Antibody replacements at a charged and hydrophobic protein surface

The site on this target, an integrase catalytic domain-containing protein from Vibrionales, posed a mixed chemical problem. Its strands displayed isoleucine, leucine and valine alongside lysine and arginine. A binder had to cover the hydrophobic side chains while leaving the charged ones either a partner or access to water. All structures and binding outcomes described here were computed rather than measured, and they may be mistaken.

Target sequence: MLRTIGVIFVSVMLNGCQTSPVESNWLADYRATVISSQLPQELGSVTLVDAKSKANIVTLIFVKKKTLDMDSLIEQVAVSFCDNTEIRLLLESGISYRIITLGKNKIVENLNVISLTQCPH

Starting antibody Fv: VH: QVQLQESGPGLVKPSQTLSLTCSFSGFLFNDSYQVAGWIRQPSGKGLEWLAHILVSESANYNPSLKSRLTISKDTSKNQVSLKITSVTAADTAVYFCARSYADDPKDASWGQGTLVTVSS VL: DIQMTQSTSSLSASVGDRVTITCRASQSVSGGLNWYQQKPGKAVKLLIYWASQLASGVPSRFSGSGSGTDYTLTISSLQQEDFATYFCQQDYYKPWTFGQGTKLEIK

Predicted starting complex, target first:
Amino acid sequence: MLRTIGVIFVSVMLNGCQTSPVESNWLADYRATVISSQLPQELGSVTLVDAKSKANIVTLIFVKKKTLDMDSLIEQVAVSFCDNTEIRLLLESGISYRIITLGKNKIVENLNVISLTQCPH
Amino acid sequence: QVQLQESGPGLVKPSQTLSLTCSFSGFLFNDSYQVAGWIRQPSGKGLEWLAHILVSESANYNPSLKSRLTISKDTSKNQVSLKITSVTAADTAVYFCARSYADDPKDASWGQGTLVTVSS
Amino acid sequence: DIQMTQSTSSLSASVGDRVTITCRASQSVSGGLNWYQQKPGKAVKLLIYWASQLASGVPSRFSGSGSGTDYTLTISSLQQEDFATYFCQQDYYKPWTFGQGTKLEIK
Repeated sequence: MLRTIGVIFVSVMLNGCQTSPVESNWLADYRATVISSQLPQELGSVTLVDAKSKANIVTLIFVKKKTLDMDSLIEQVAVSFCDNTEIRLLLESGISYRIITLGKNKIVENLNVISLTQCPH
Repeated sequence: QVQLQESGPGLVKPSQTLSLTCSFSGFLFNDSYQVAGWIRQPSGKGLEWLAHILVSESANYNPSLKSRLTISKDTSKNQVSLKITSVTAADTAVYFCARSYADDPKDASWGQGTLVTVSS
Repeated sequence: DIQMTQSTSSLSASVGDRVTITCRASQSVSGGLNWYQQKPGKAVKLLIYWASQLASGVPSRFSGSGSGTDYTLTISSLQQEDFATYFCQQDYYKPWTFGQGTKLEIK
């Protein structure tokens, strides 16, 4: 009952609702679970290899395929997040994304945050 | 036991370079998710983040101090170091090092701090 | 830079009391809010990370809550060892910034 109807309804209808910490945590868990079921994802010069959540935070782990200008990459990812209707609604609901970028040797090279406050509009 | 120990000069004269070292024991600074950094606290004041470094040697600095700061690591000595150039009395503080993990900070650890006084 | 404000610089309470310490960010930090405990001459200890997550080895009487710009640390039943200074810190935007601290004094 709650697991079937509540999960579908909550994920679709959180747009514009007042978000409590419990609701943000659940939404972050749900979002990370959905992303994880589709991994790995090739995204041009990076591959998304992991997604997890804690609190209202979704952590995404990328591996670079080649040497990249990370400032430019993060800027492009942030624009894409802000322009994606579903991701933007999640940001508006209080979700934030923490981006961990691994180099070709699988060592962490960058840590970044993407949130609604970085959206141009 | 995970321990971080700061080591510094105690007293530094104005305009000199302050050098600090953080020595790790109970772990190696070699896990790619590890982050090590420096925080300072002037007497009776709040904490100020200075810099951090990844195992990859990628570093980030507090923009207000960036031109004077250099953070580095020495894997063979299991240490992370900070240099602050052109010190003034405003740099008098207790200096802490800390270690955390990029994906989950639940096990973050700090050293006990070392006092540095900048005085003529 | 995001300014972190702890409106109360000092607060007195008795053992067994419920204590709440507040922290306000100058703009939303979306739950990227940590709480630390500082005692004189001791290493600073992480208590709460990401607004509500309990750090390793921290007693369950500590809890955190809040979202956006307003956050609280709660000690549900104050113990003798809990007198300390408590700092909030945001790790959402660089530079990471701290509140000025709230000193908790046991009566």

Residues are numbered sequentially along each chain, not by an antibody numbering scheme. Each candidate was made from the best design so far, called the incumbent, and compared with it.

1. The first candidate carried heavy-chain D103N and D104Y in CDR-H3. The original aspartates formed salt bridges with target K52 and K54, respectively. It came out far behind the starting design in the prediction, and the start remained the incumbent. No reliable binding arrangement emerged, so the new contacts were unknown. Removing negative charge opposite the lysines was a plausible cause, although the separate cost of each replacement could not be told.

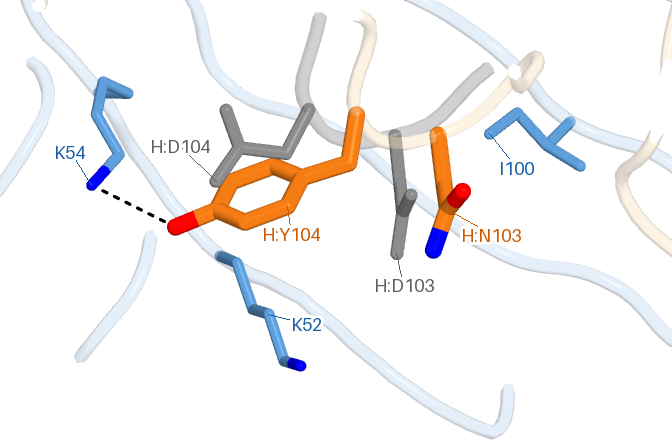
Heavy-chain D103N and D104Y near target K52, K54 and I100, with old side chains in gray, new ones in orange and target residues in blue. In every panel, a dashed line is a polar contact in that particular model; the text counts only contacts that most of the models share.

2. Heavy-chain Y33F was combined with light-chain S30K and D91Q. Y33 lay against target I61, I100 and V108, the backbone of S30 hydrogen-bonded to target N56, and D91 formed a salt bridge with target R98. The prediction put this candidate far behind, and it was dropped. Its position on the target was uncertain. Adding a lysine and removing an aspartate both made the binder more positive, which probably suited this basic surface poorly.

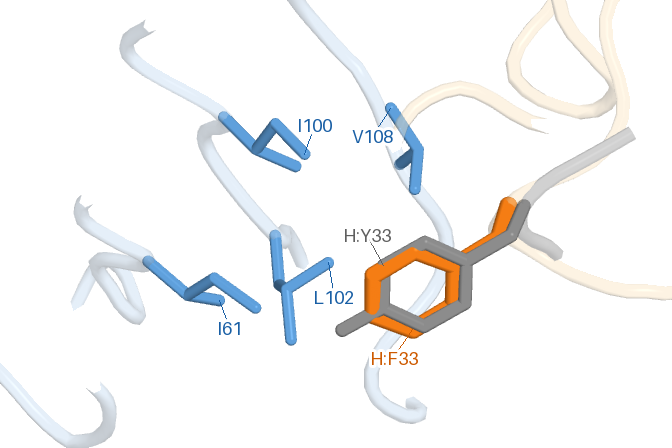
Heavy-chain Y33F beside target I61, I100, L102 and V108.

3. Next came heavy-chain Y33M, S56L and D103Y. Y33 covered the hydrophobic patch around target I61, S56 hydrogen-bonded to the backbone of target V108 and touched E109, and D103 paired with target K52. The candidate fell far behind in the prediction, leaving the incumbent in place. It could not be placed on the target with confidence. Loss of the aromatic ring, the hydroxyl or the charge could each have contributed.

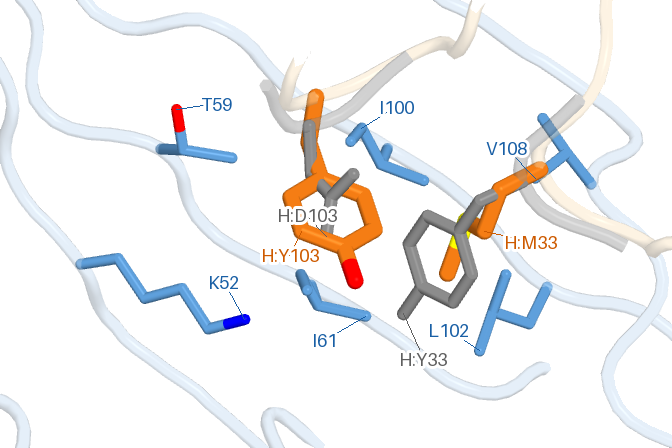
Heavy-chain Y33M and D103Y with target K52, T59, I61, I100, L102 and V108.

4. This candidate altered the first CDR of each chain, with heavy-chain S32R and light-chain G32H. The serine hydrogen-bonded to the backbone of target K106 and touched I107, while the glycine only grazed target R98. The pair came out far ahead in the prediction, and both replacements entered the incumbent. Heavy-chain R32 lay along target K106 and I107 and made a backbone-to-backbone hydrogen bond with V108. Light-chain H32 contacted target I57, S96, R98 and V113 and hydrogen-bonded to S96. Elsewhere, the backbone of heavy-chain A102 gained a hydrogen bond to target R98, while light-chain D91 lost its salt bridge. Fuller coverage of the surface probably helped, but neither replacement could be credited alone.

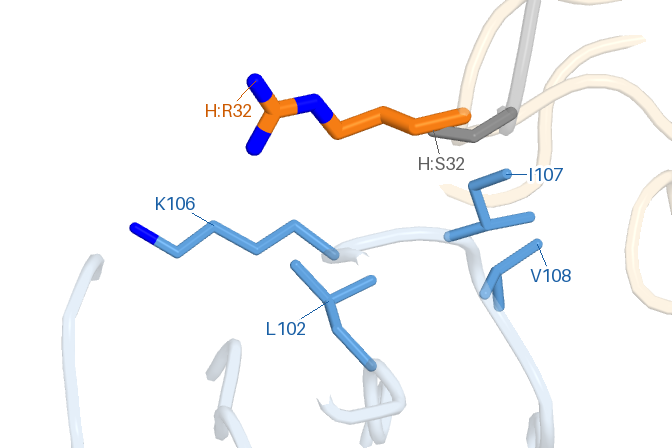
Heavy-chain S32R next to target L102, K106, I107 and V108.

5. Light-chain Y49Q, W50V and Y92T each replaced an aromatic residue. Y49, in the framework, touched and hydrogen-bonded to target K54, and W50 rested on target K54, I57 and R98. Y92 contacted target V113 and S115 and hydrogen-bonded to S115 and T117. In the prediction the candidate came out behind, and it was not kept. Q49 scarcely reached target K54, V50 exchanged contact with target R98 for A55, and T92 retained only target V113. The smaller side chains apparently could not span the same surface or reach the same hydrogen-bond partners.

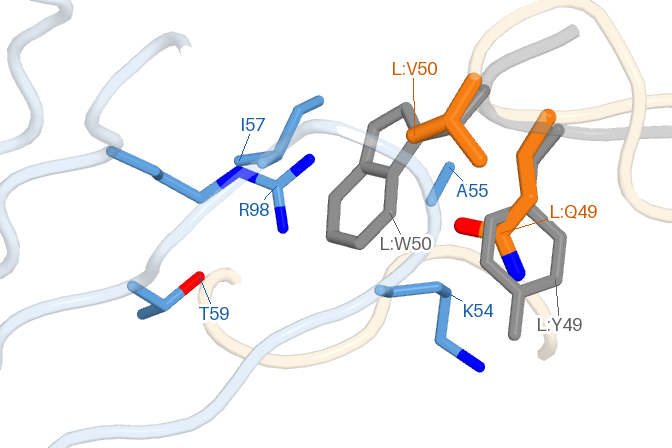
Light-chain W50V and Y49Q with target K54, A55, I57, T59 and R98.

6. Heavy-chain Y33F was paired with light-chain S30A. In the incumbent, Y33 touched target I61, I100 and L102, and S30 bonded through its backbone to target N56. The candidate was about level in the prediction, so the incumbent stayed. F33 kept target I61 and I100, and A30 preserved the backbone bond. Neither hydroxyl seemed essential here, which suggested that the light-chain charge changes had been the larger problem in candidate 2.

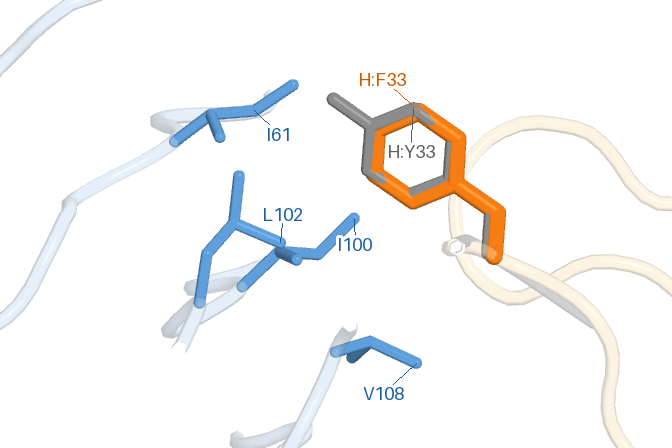
Heavy-chain Y33F among target I61, I100, L102 and V108.

7. The replacements here were heavy-chain S56L and light-chain W50F. S56 hydrogen-bonded to the backbone of target V108 and touched E109, while W50 lay over target K54, I57 and R98. This combination came out behind in the prediction and was set aside. L56 spread onto target G103, K104 and I107, still touched E109, and bonded to V108 through its own backbone. F50 kept the tryptophan's partners, though heavy-chain L54 lost contact with target E109. The contacts did not clearly explain the result, and either the missing hydroxyl or the smaller ring might have mattered.

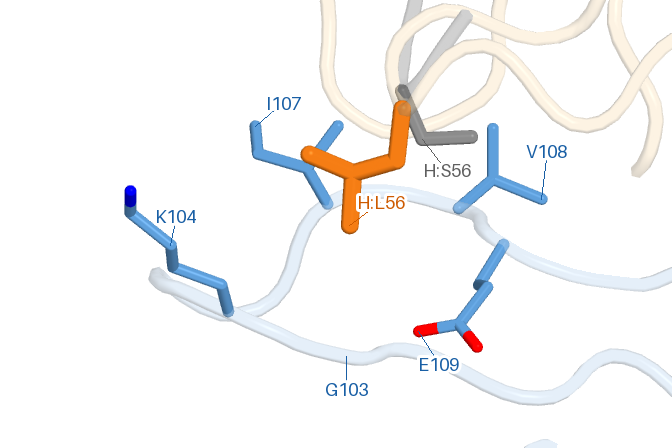
Heavy-chain S56L alongside target G103, K104, I107, V108 and E109.

8. Heavy-chain R32E, Y33F and A102I were tried together. R32 ran along target K106 and I107 with a backbone bond to V108, Y33 covered target I61, I100 and L102, and the A102 backbone bonded to target R98. The prediction placed the candidate far behind, and the incumbent held. E32 made only glancing contact with the target loop, while F33 kept its patch. I102 touched target I100 and V108 without the bond to R98, and heavy-chain S58 lost its bond to the backbone of target E109. Since Y33F had been tolerated in candidate 6, R32E and A102I were the likelier causes.

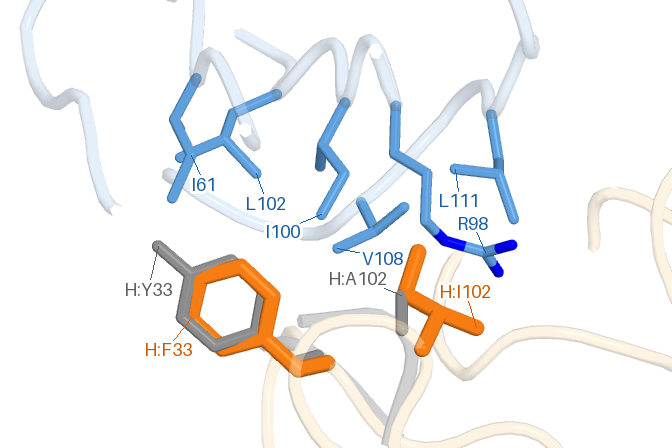
Heavy-chain Y33F and A102I with target I61, R98, I100, L102, V108 and L111.

9. Heavy-chain A102D accompanied light-chain K94W. The alanine's backbone hydrogen-bonded to target R98, and the lysine just brushed target L111. The candidate finished behind in the prediction and was discarded. D102 lost the backbone bond and sat against target L111, W94 found no consistent partner, and light-chain Y49 lost its hold on target K54. The added carboxylate formed no salt bridge, and placing it against a leucine may have carried a desolvation cost.

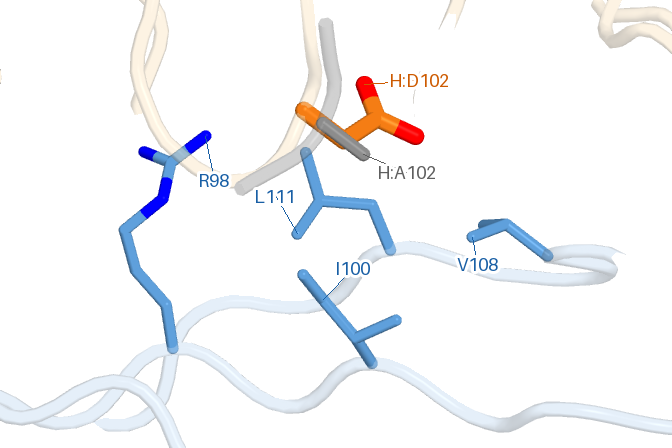
Heavy-chain A102D near target R98, I100, V108 and L111.

10. This candidate combined heavy-chain Y33V and D104W with light-chain Q53W. Y33 contacted target I61, I100 and L102, D104 paired with target K54, and Q53 touched target K54 and A55. It came out far behind in the prediction, and nothing was carried forward. With no dependable model of the complex, the cause was uncertain. A lost salt bridge, reduced hydrophobic cover and crowding by the tryptophans were all possible.

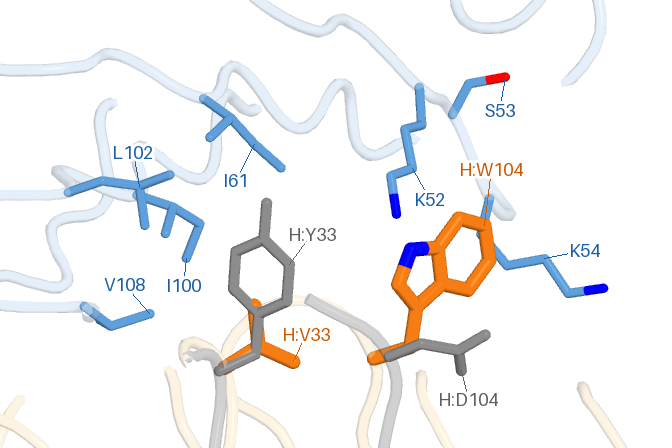
Heavy-chain Y33V and D104W with target K52, K54, I61, I100, L102 and V108.

11. Heavy-chain A102E and D103Y shifted a negative charge one position along CDR-H3. A102 had supplied the backbone bond to target R98, and D103 the salt bridge to target K52. The incumbent stayed, as the prediction left this candidate far behind. Its binding geometry was unresolved. A neighboring glutamate apparently did not substitute for the aspartate, suggesting that preserving net charge was not enough.

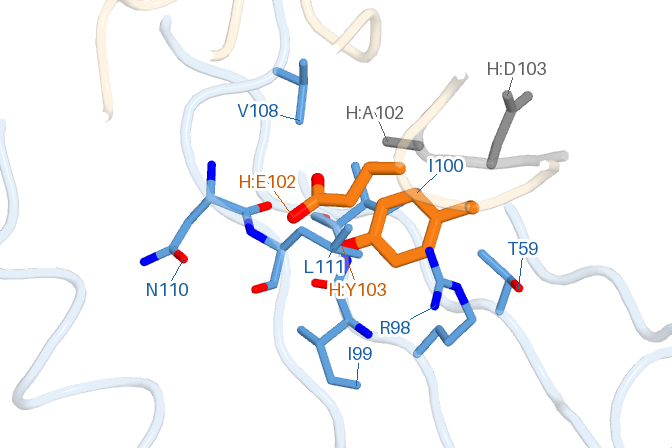
Heavy-chain D103Y and A102E, laid onto the earlier design's pose, with target T59, R98, I100, V108 and L111.

12. Heavy-chain E57G was joined by light-chain Y93N and W96Y. Neither E57 nor W96 had a persistent target contact, and Y93 by then only skimmed target Q118. The candidate came out ahead in the prediction and became the incumbent, with all three replacements retained. G57 and N93 had no consistent partners, and Y96 only just reached target L111. Direct contacts did not explain the gain, though altered loop shape or flexibility was a possibility.

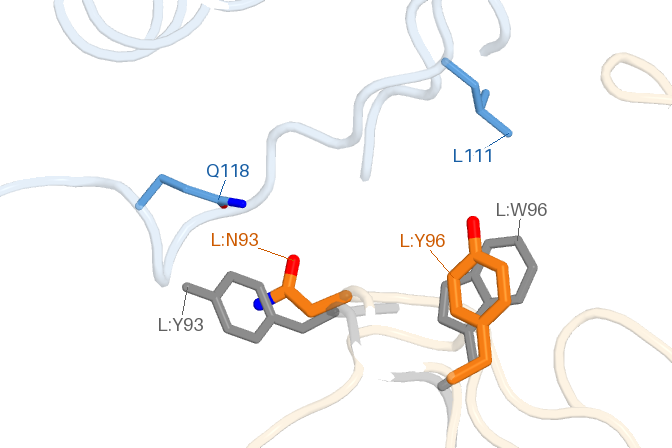
Light-chain Y93N and W96Y with target L111 and Q118.

13. Heavy-chain L54F came with light-chain K94M. The leucine, in CDR-H2, rested against target V108 and E109, and the lysine had marginal contact with target L111. The prediction put the pair ahead, and both passed into the incumbent. F54 kept the leucine's partners, and M94 remained marginal. Heavy-chain Y33 shifted from target L102 to V108, heavy-chain S56 shifted from target E109 to I107, and heavy-chain A102 gained contact with target V108. Closer packing around that valine may have helped, although the phenylalanine's effect could not be separated from the methionine's.

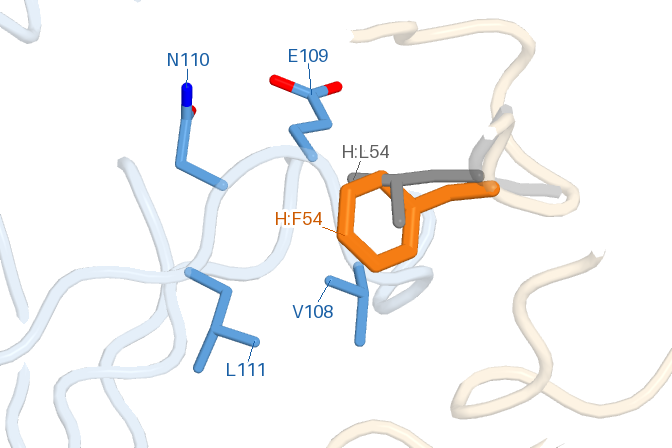
Heavy-chain L54F beside target V108, E109, N110 and L111.

14. Heavy-chain S56L and D103Y were combined with light-chain W50D. S56 touched target I107 and bonded to the V108 backbone, D103 paired with target K52, and W50 covered target K54, I57 and R98. This candidate landed far behind in the prediction and was dropped. L56 kept target I107 but lacked the hydrogen bond, and Y103 lay against target K52 and T59. D50 touched target I57 and formed a salt bridge with R98, while heavy-chain A102 and light-chain H32 lost their contacts with that arginine. The new ion pair apparently could not repay the accompanying losses.

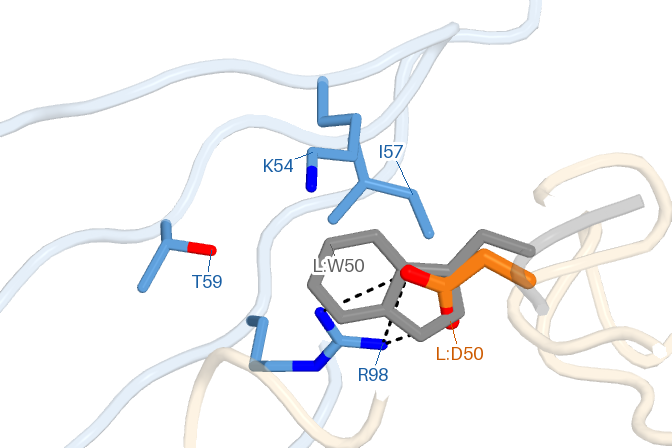
Light-chain W50D near target K54, I57, T59 and R98.

15. Heavy-chain R32K and S56D changed residues facing the same target loop. R32 lay along target K106 and I107 and hydrogen-bonded to the backbones of K106 and V108. S56 touched target I107 and also bonded to the V108 backbone. In the prediction the candidate came out far behind, so the incumbent was unchanged. The antibody adopted a different pose, with K32 faintly touching target V49 and D50, and D56 forming a salt bridge with target K106. The original pair probably helped align the binder on this loop. Lysine kept arginine's charge but lacked its broad hydrogen-bonding group, though its effect was not isolated.

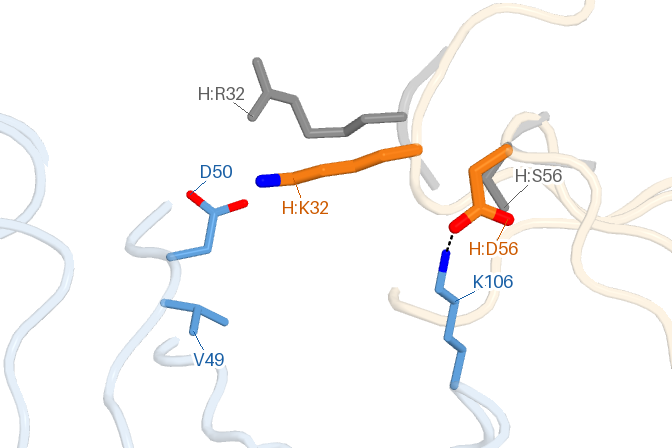
Heavy-chain R32K and S56D with target V49, D50 and K106, the old binder laid onto the new pose.

16. Light-chain H32L and Y92N were tested together. H32 contacted target I57, S96, R98 and V113 and hydrogen-bonded to S96. Y92 lay on target V113 and S115 and hydrogen-bonded to S115, T117 and Q118. The prediction had the candidate roughly even with the incumbent, which was retained. L32 kept target I57 and V113, and N92 kept a bond to target S115. Light-chain D91 lost its salt bridge to target R98, which had re-formed in the incumbent. New hydrogen bonds, from the light-chain S30 backbone to target S96 and from light-chain N93 to target Q118, may have offset the losses.

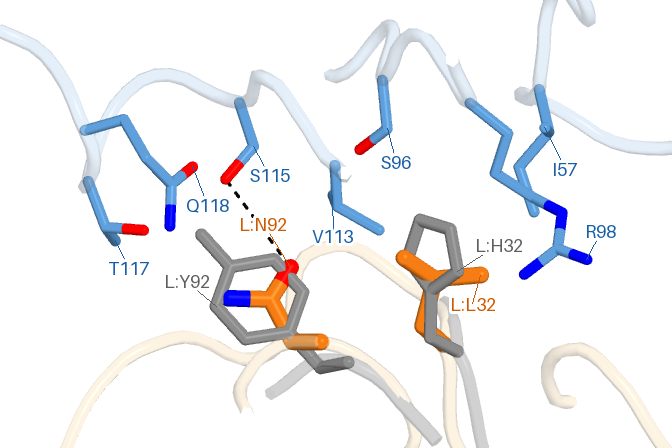
Light-chain H32L and Y92N with target I57, S96, R98, V113, S115, T117 and Q118.

The best design in the series was candidate 13, which came out far ahead of the start in the prediction and had a confidently modelled interface. It carried heavy-chain S32R, L54F and E57G, and light-chain G32H, Y93N, K94M and W96Y.

Final sequence: VH: QVQLQESGPGLVKPSQTLSLTCSFSGFLFNDRYQVAGWIRQPSGKGLEWLAHIFVSGSANYNPSLKSRLTISKDTSKNQVSLKITSVTAADTAVYFCARSYADDPKDASWGQGTLVTVSS VL: DIQMTQSTSSLSASVGDRVTITCRASQSVSGHLNWYQQKPGKAVKLLIYWASQLASGVPSRFSGSGSGTDYTLTISSLQQEDFATYFCQQDYNMPYTFGQGTKLEIK

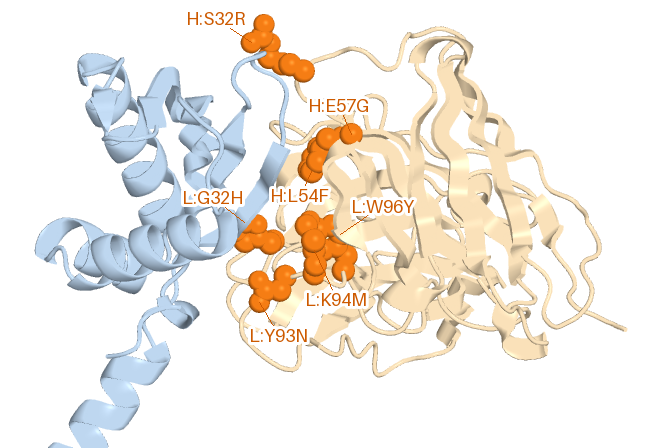
The whole final complex, with the target in pale blue, the binder in pale orange and side chains that differ from the start as orange spheres.

The predictions favored a binder with acidic side chains placed directly opposite the target's basic ones: heavy-chain D103 and D104 at target K52 and K54, and, less consistently paired, light-chain D91 at target R98. Along target K106 to E109, they favored arginine at heavy-chain 32 and serine at 56, both able to hydrogen-bond to exposed backbone. The hydrophobic patch around target I61, I100 and V108 suited tyrosine or phenylalanine at heavy-chain 33, phenylalanine at 54 and a small alanine at 102. On the light chain, the predictions favored aromatic Y49 and W50 over target K54, and histidine or leucine at position 32 to reach target I57 and V113. Light-chain 92 suited a side chain that could hydrogen-bond to target S115.

The changes to avoid, by the same predictions, were removing the CDR-H3 aspartates, shrinking light-chain W50, and putting bulky or acidic residues at heavy-chain 56 or 102. New salt bridges did not rescue candidates that gave up established packing and backbone hydrogen bonds. Because every candidate carried more than one replacement, each of these preferences remained an inference from combinations.